# Designing a nanobody against a COX6B domain

A phenylalanine at the end of a helix, beside a leucine, offers a binder a conspicuous hydrophobic foothold on the COX6B domain-containing protein of *Echinostoma caproni*. The sequence studied here may be just one domain of that protein.

Target sequence: MTFVPNDPRFPNTNQASNCRQNFVDYFRCKKLFGDDYPPCNYFHRAYHLICPRFWVEDWEAQMEEGTYPYKF

Starting nanobody (VHH): QVQLVESGGGLVQAGGSLKVSCAASGRTFGIDNLAWFRQAPGKEREFVSGIRWSGKTLYADSVKGRFTISRDNTKNTVSLQMDSLKPEDTAVYYCAAAELEPLSGGYLRLIVYWGQGTQVTVSS

All structures and binding outcomes here are predictions, with no affinity measurements behind them. Residues are numbered sequentially along each chain rather than by an antibody scheme.

That phenylalanine is the target's Phe33, and its neighbour is Leu32. All three of the starting binder's CDR loops met this pair, while its framework touched the target's Lys31, Leu32 and Phe72. Each variant was made from, and compared with, the best design so far.

## D32F

The D32F edit in CDR1 sharply decreased predicted affinity. The binder's Asp32 had hydrogen-bonded to the target's Tyr37, whereas phenylalanine found no lasting partner. Binder contacts with the target's Asn6, Asp7 and Gly34 also disappeared, suggesting that the bulky ring disturbed the wider fit.

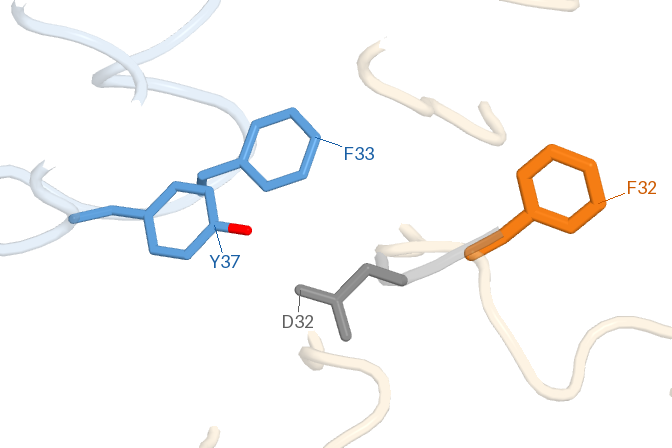
D32F is shown near the target's Phe33 and Tyr37, with the old side chain gray, the new one orange and target residues blue. These views use one predicted model apiece and draw its polar contacts as dashes; only those that persist from model to model count as bonds in the text.

## L100D

Predicted binding went down steeply with L100D in CDR3. The binder's Leu100 had nestled among the target's Cys29, Phe33, Pro39 and Phe43, and the variant could not be placed reliably. Burying a carboxylate among nonpolar groups costs it its hydrating water, a likely explanation.

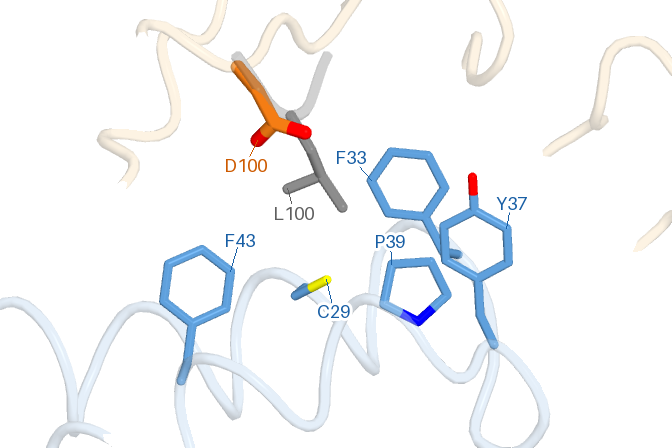
L100D is overlaid on the earlier pose, with the target's Cys29, Phe33, Pro39 and Phe43.

## L100S+R109H

Together, L100S+R109H were predicted to diminish binding greatly, and the pose became uncertain. Histidine removed a like-charge pairing between the binder's Arg109 and the target's Arg9, but small, polar serine gave up leucine's hydrophobic bulk. That loss is a plausible cause, although the two CDR3 edits were not separated.

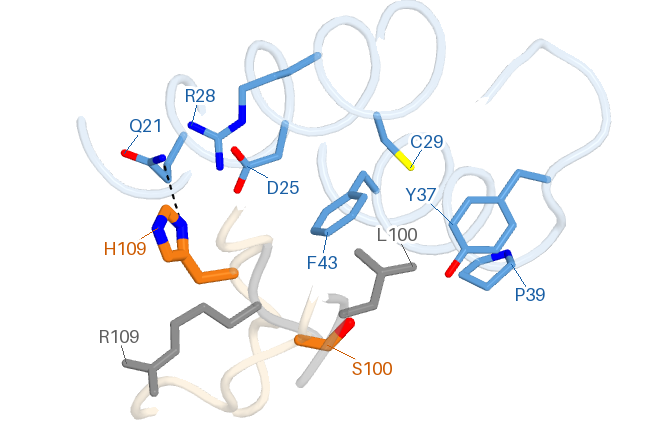
L100S+R109H is shown with target residues including Cys29, Pro39 and Phe43.

## L58T+A98V

The pair L58T+A98V was expected to hurt binding badly. In CDR2, the binder's Leu58 had rested against the target's Phe33 and Gly34, while threonine only grazed Phe33. In CDR3, valine kept alanine's contacts with the target's Leu32 and Phe33, but the binder's Leu100 lost the target's Pro39. Lost coverage, crowding or both could have been responsible.

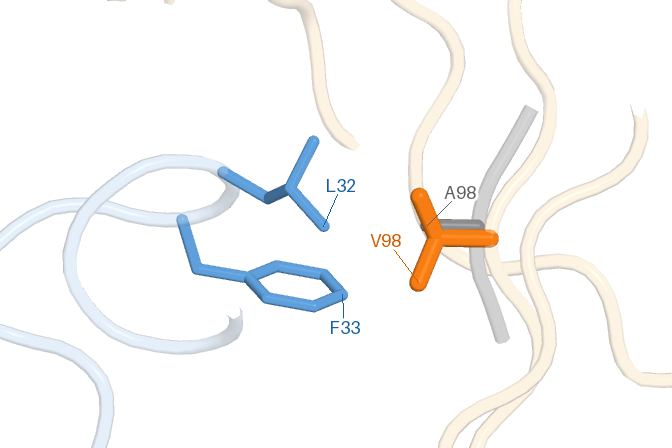
A98V is shown beside the target's Leu32 and Phe33.

## K56Q+G105M

Predicted affinity decreased with K56Q+G105M. Neutral glutamine in CDR2 gave up the salt bridge from the binder's Lys56 to the target's Asp36. In CDR3, glycine had brushed the target's Pro5, but methionine held no contact, and the binder's Tyr107 left the target's Asn6 and Asp7. Either edit might have contributed.

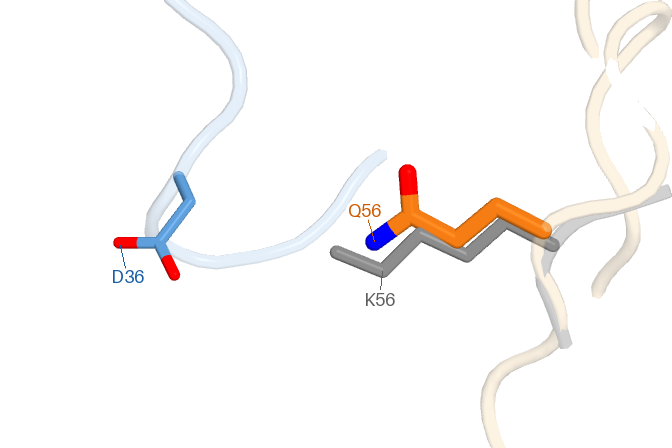
K56Q is shown with the target's Asp36.

## K56V+G105R

With K56V+G105R, predicted binding was essentially unchanged, and the starting design was retained. The salt bridge to the target's Asp36 vanished again, but the binder's Arg105 leaned on the target's Pro5, and its Tyr107 gained the target's Pro8. Either the bridge mattered little or the new packing offset its loss.

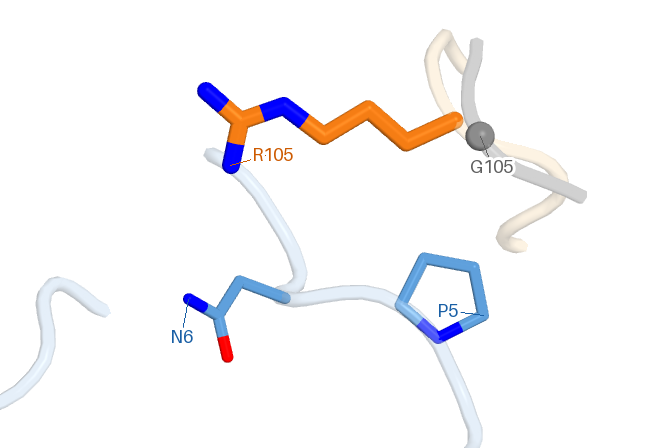
G105R is shown near the target's Pro5 and Asn6.

## N33T

The CDR1 edit N33T was predicted to boost binding, and this variant became the best design so far. Like asparagine, threonine hydrogen-bonded to the backbone of the target's Leu32 and touched both Leu32 and Phe33. Its hydroxyl and methyl groups may better suit a backbone partner in hydrophobic surroundings.

The gain came even though the binder's Asp32 lost its hydrogen bond to the target's Tyr37 and its Lys56 lost the bridge to the target's Asp36. Neither link appeared indispensable.

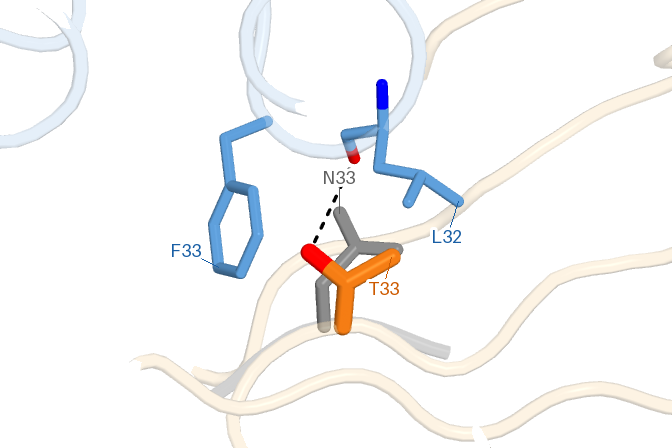
N33T is shown against the target's Leu32 and Phe33.

## L108F+L110M

Computed binding fell sharply with L108F+L110M in CDR3. The binder's Leu108 had lain against the target's Tyr42 and Phe43, with a backbone hydrogen bond to Tyr42. Its Leu110 had met the target's Asp25, Arg28, Leu32 and Phe43. The variant had no dependable pose although both replacements were hydrophobic, hinting that shape mattered at one or both positions.

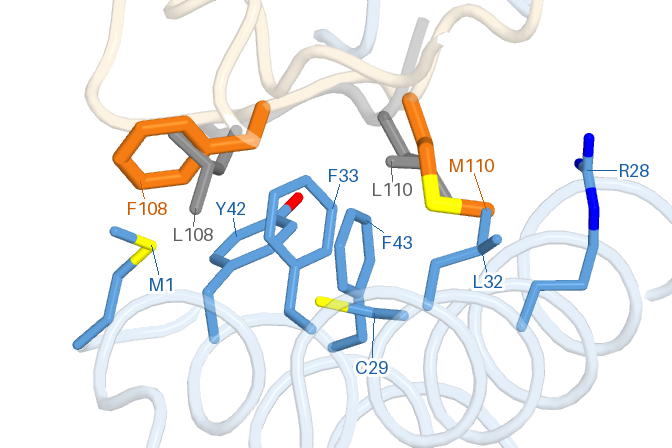
L108F+L110M is shown with target residues including Arg28, Leu32, Tyr42 and Phe43.

## A98F

On its own, A98F greatly reduced predicted binding. The methyl group of the binder's Ala98 had sat against the target's Leu32 and Phe33, and with phenylalanine the complex could not be modelled with confidence. There was probably no room for a ring.

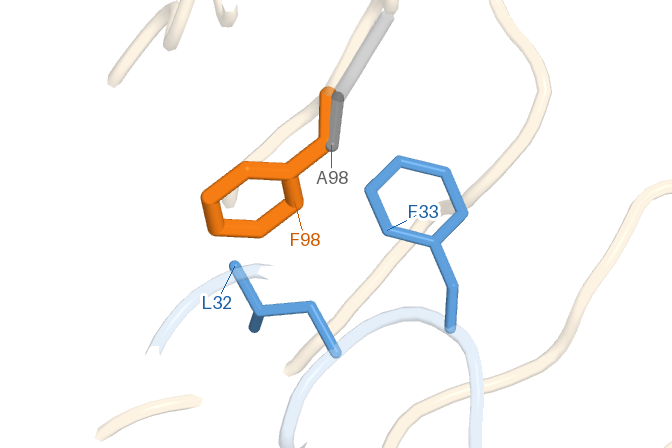
A98F is shown with the target's Leu32 and Phe33.

## R52M

A large decrease in predicted affinity followed R52M in CDR2. The binder's Arg52 had lain along the target's Phe33 and Tyr37, whereas methionine met Tyr37, Pro38 and Pro39. The binder's Leu58 also lost the target's Phe33. Arginine's flat, charged tip can interact favorably with aromatic rings and may have helped hold CDR2 in place.

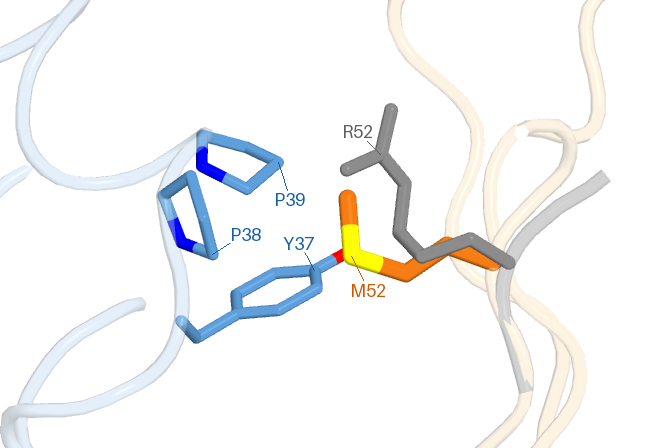
R52M is shown with the target's Tyr37, Pro38 and Pro39, the old binder overlaid on the new pose.

## L58T+G106F

Computed binding went down with L58T+G106F. Threonine at binder position 58 failed to maintain leucine's contacts with the target's Phe33 and Gly34. In CDR3, phenylalanine only skimmed the target's Tyr42, as glycine had. The pair thus seemed to surrender useful packing without adding any.

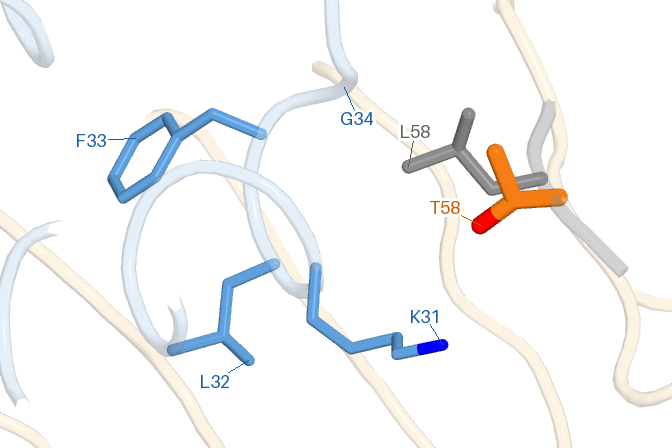
L58T is shown near the target's Lys31, Leu32, Phe33 and Gly34.

## T33L

The T33L edit was predicted to diminish binding severely. Leucine still touched the target's Leu32 and Phe33, but the hydrogen bond to the Leu32 backbone was gone. The binder's Ala98 also lost the target's Leu32, and its Leu110 lost the target's Phe43. Asparagine and threonine had both supplied that bond, so this position appeared to need a compact hydrogen-bond donor.

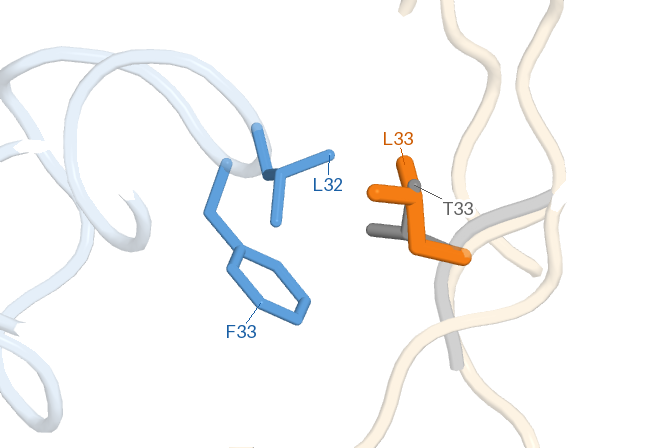
T33L is shown beside the target's Leu32 and Phe33.

## D32N+L100F

Predicted binding was much reduced by D32N+L100F. The binder's Asn32 still touched the target's Phe33, and its Phe100 kept leucine's partners on the target: Cys29, Phe33, Tyr37, Pro39 and Phe43. Salt bridges to the target's Asp36 returned, but the binder's Ala98 and Leu110 both lost the target's Leu32. The larger ring may have wedged the surfaces apart, though neither edit was isolated.

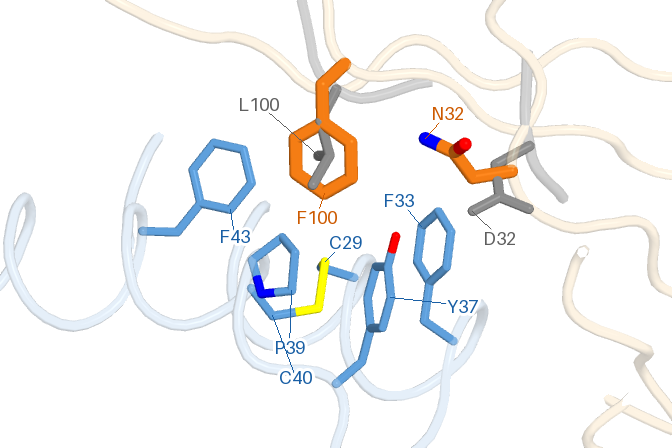
D32N+L100F is shown with target residues including Cys29, Phe33, Tyr37 and Phe43.

## L108Y+R109T

The combination L108Y+R109T sent computed binding far down. The binder's Tyr108 stayed against the target's Tyr42 and Phe43 but lost the backbone hydrogen bond to Tyr42. Its Thr109 hydrogen-bonded to the target's Arg9, which arginine had only brushed, and its Tyr107 gained contacts too. A shifted CDR3 backbone may have outweighed these gains, but the contacts do not explain so large a drop.

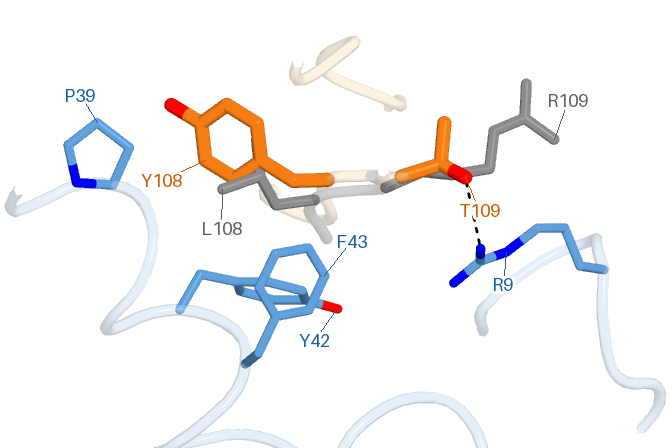
L108Y+R109T is shown with the target's Arg9, Pro39, Tyr42 and Phe43.

## A98G

Predicted affinity decreased with A98G, even as the binder's Arg52 and Lys56 regained salt bridges to the target's Asp36. Lacking alanine's methyl group, glycine made only faint contact with the target's Leu32 and Phe33. Considered alongside A98F, this suggested a space just large enough for alanine.

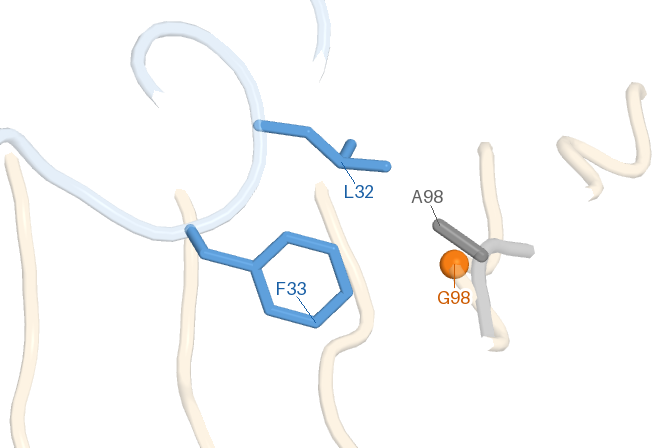
A98G is shown next to the target's Leu32 and Phe33.

## L108K

The single edit L108K was expected to hurt binding. Lysine preserved both the backbone hydrogen bond and the packing with the target's Tyr42, but lost the target's Phe43. A flexible, charged side chain probably covered this aromatic pair less well than leucine.

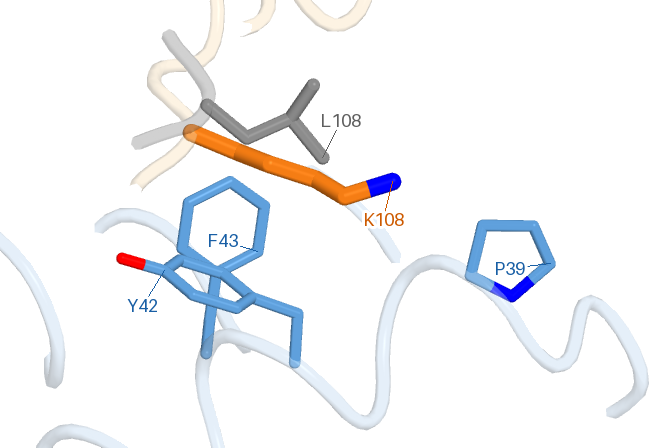
L108K is shown with the target's Pro39, Tyr42 and Phe43.

## L103M+L110R

With L103M+L110R in CDR3, predicted affinity decreased steeply and no reliable binding arrangement emerged. The binder's Leu103 had held no persistent contact, making position 110 the likelier, though unproven, cause. Arginine there would bring positive charge near the target's Arg28 and its hydrophobic Leu32 and Phe43, perhaps at a cost that the target's Asp25 could not offset.

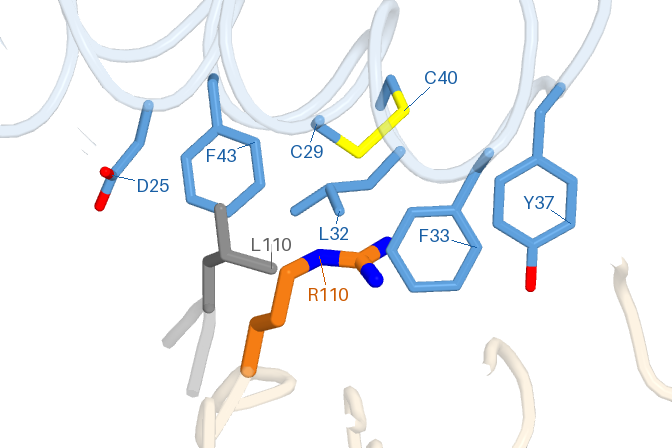
L110R is overlaid on the earlier pose, with target residues including Asp25, Leu32 and Phe43.

## L58V

Predicted binding was reduced by L58V. Valine lost the target's Phe33 and only grazed its Lys31 and Gly34, while the binder's Thr33 lost its hydrogen bond to the target's Leu32. Valine is nonpolar but as short as threonine, so leucine's reach seemed to be what binder position 58 needed.

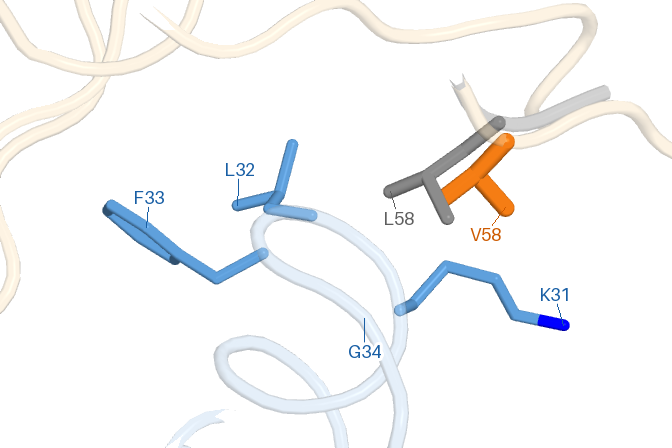
L58V is shown near the target's Lys31, Leu32, Phe33 and Gly34.

## Y107H+V112I

Predicted affinity increased with Y107H+V112I in CDR3, making this the best design so far. The binder's Tyr107 had touched the target's Asn6, whereas histidine hydrogen-bonded to the target's Tyr42. At binder position 112, the longer isoleucine turned a glancing contact with the target's Leu32 into firm packing. The binder's Leu108 lost the target's Phe43, but either new contact, or both, could have outweighed that.

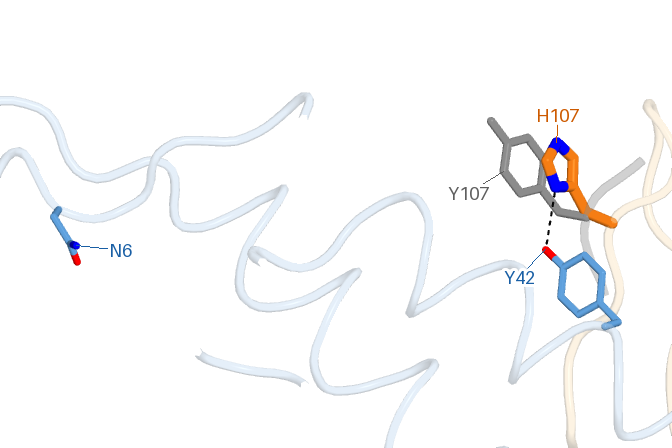
Y107H is shown with the target's Asn6 and Tyr42.

## The resulting design

The overall best design carried N33T+Y107H+V112I. Its interface was modelled with confidence, and its predicted binding was greatly improved over the start.

Final sequence: QVQLVESGGGLVQAGGSLKVSCAASGRTFGIDTLAWFRQAPGKEREFVSGIRWSGKTLYADSVKGRFTISRDNTKNTVSLQMDSLKPEDTAVYYCAAAELEPLSGGHLRLIIYWGQGTQVTVSS

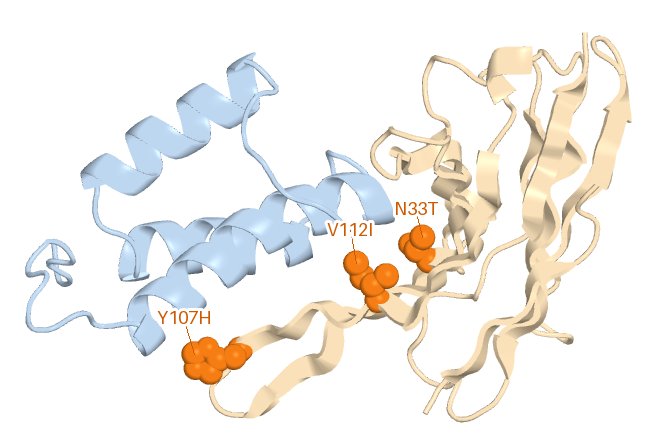
The final complex is shown with the target pale blue, the binder pale orange and side chains that differ from the start as orange spheres.

## What this target wants from a binder

The predictions favored close, well-sized packing around the target's Leu32 and Phe33. On the binder, that meant threonine at 33 for the backbone hydrogen bond, alanine at 98 for the tight space, arginine at 52 along the aromatic rings, and leucine at 58 for reach. The binder's Leu100 suited the hollow formed by the target's Cys29, Phe33, Pro39 and Phe43. The framework's Phe37, Phe47 and Trp114 also lined the interface but were never edited.

Elsewhere in CDR3, the predictions favored leucine at 108 and 110, and histidine at 107 together with isoleucine at 112. These residues met the target's Tyr42 and the helix bearing its Leu32.

The changes to avoid were aromatic rings at binder positions 32 and 98, shorter side chains at 58, a purely hydrophobic residue at 33, and charge at 100, 108 or probably 110. Salt bridges to the target's Asp36 did not make up for poorer packing in the predicted complexes.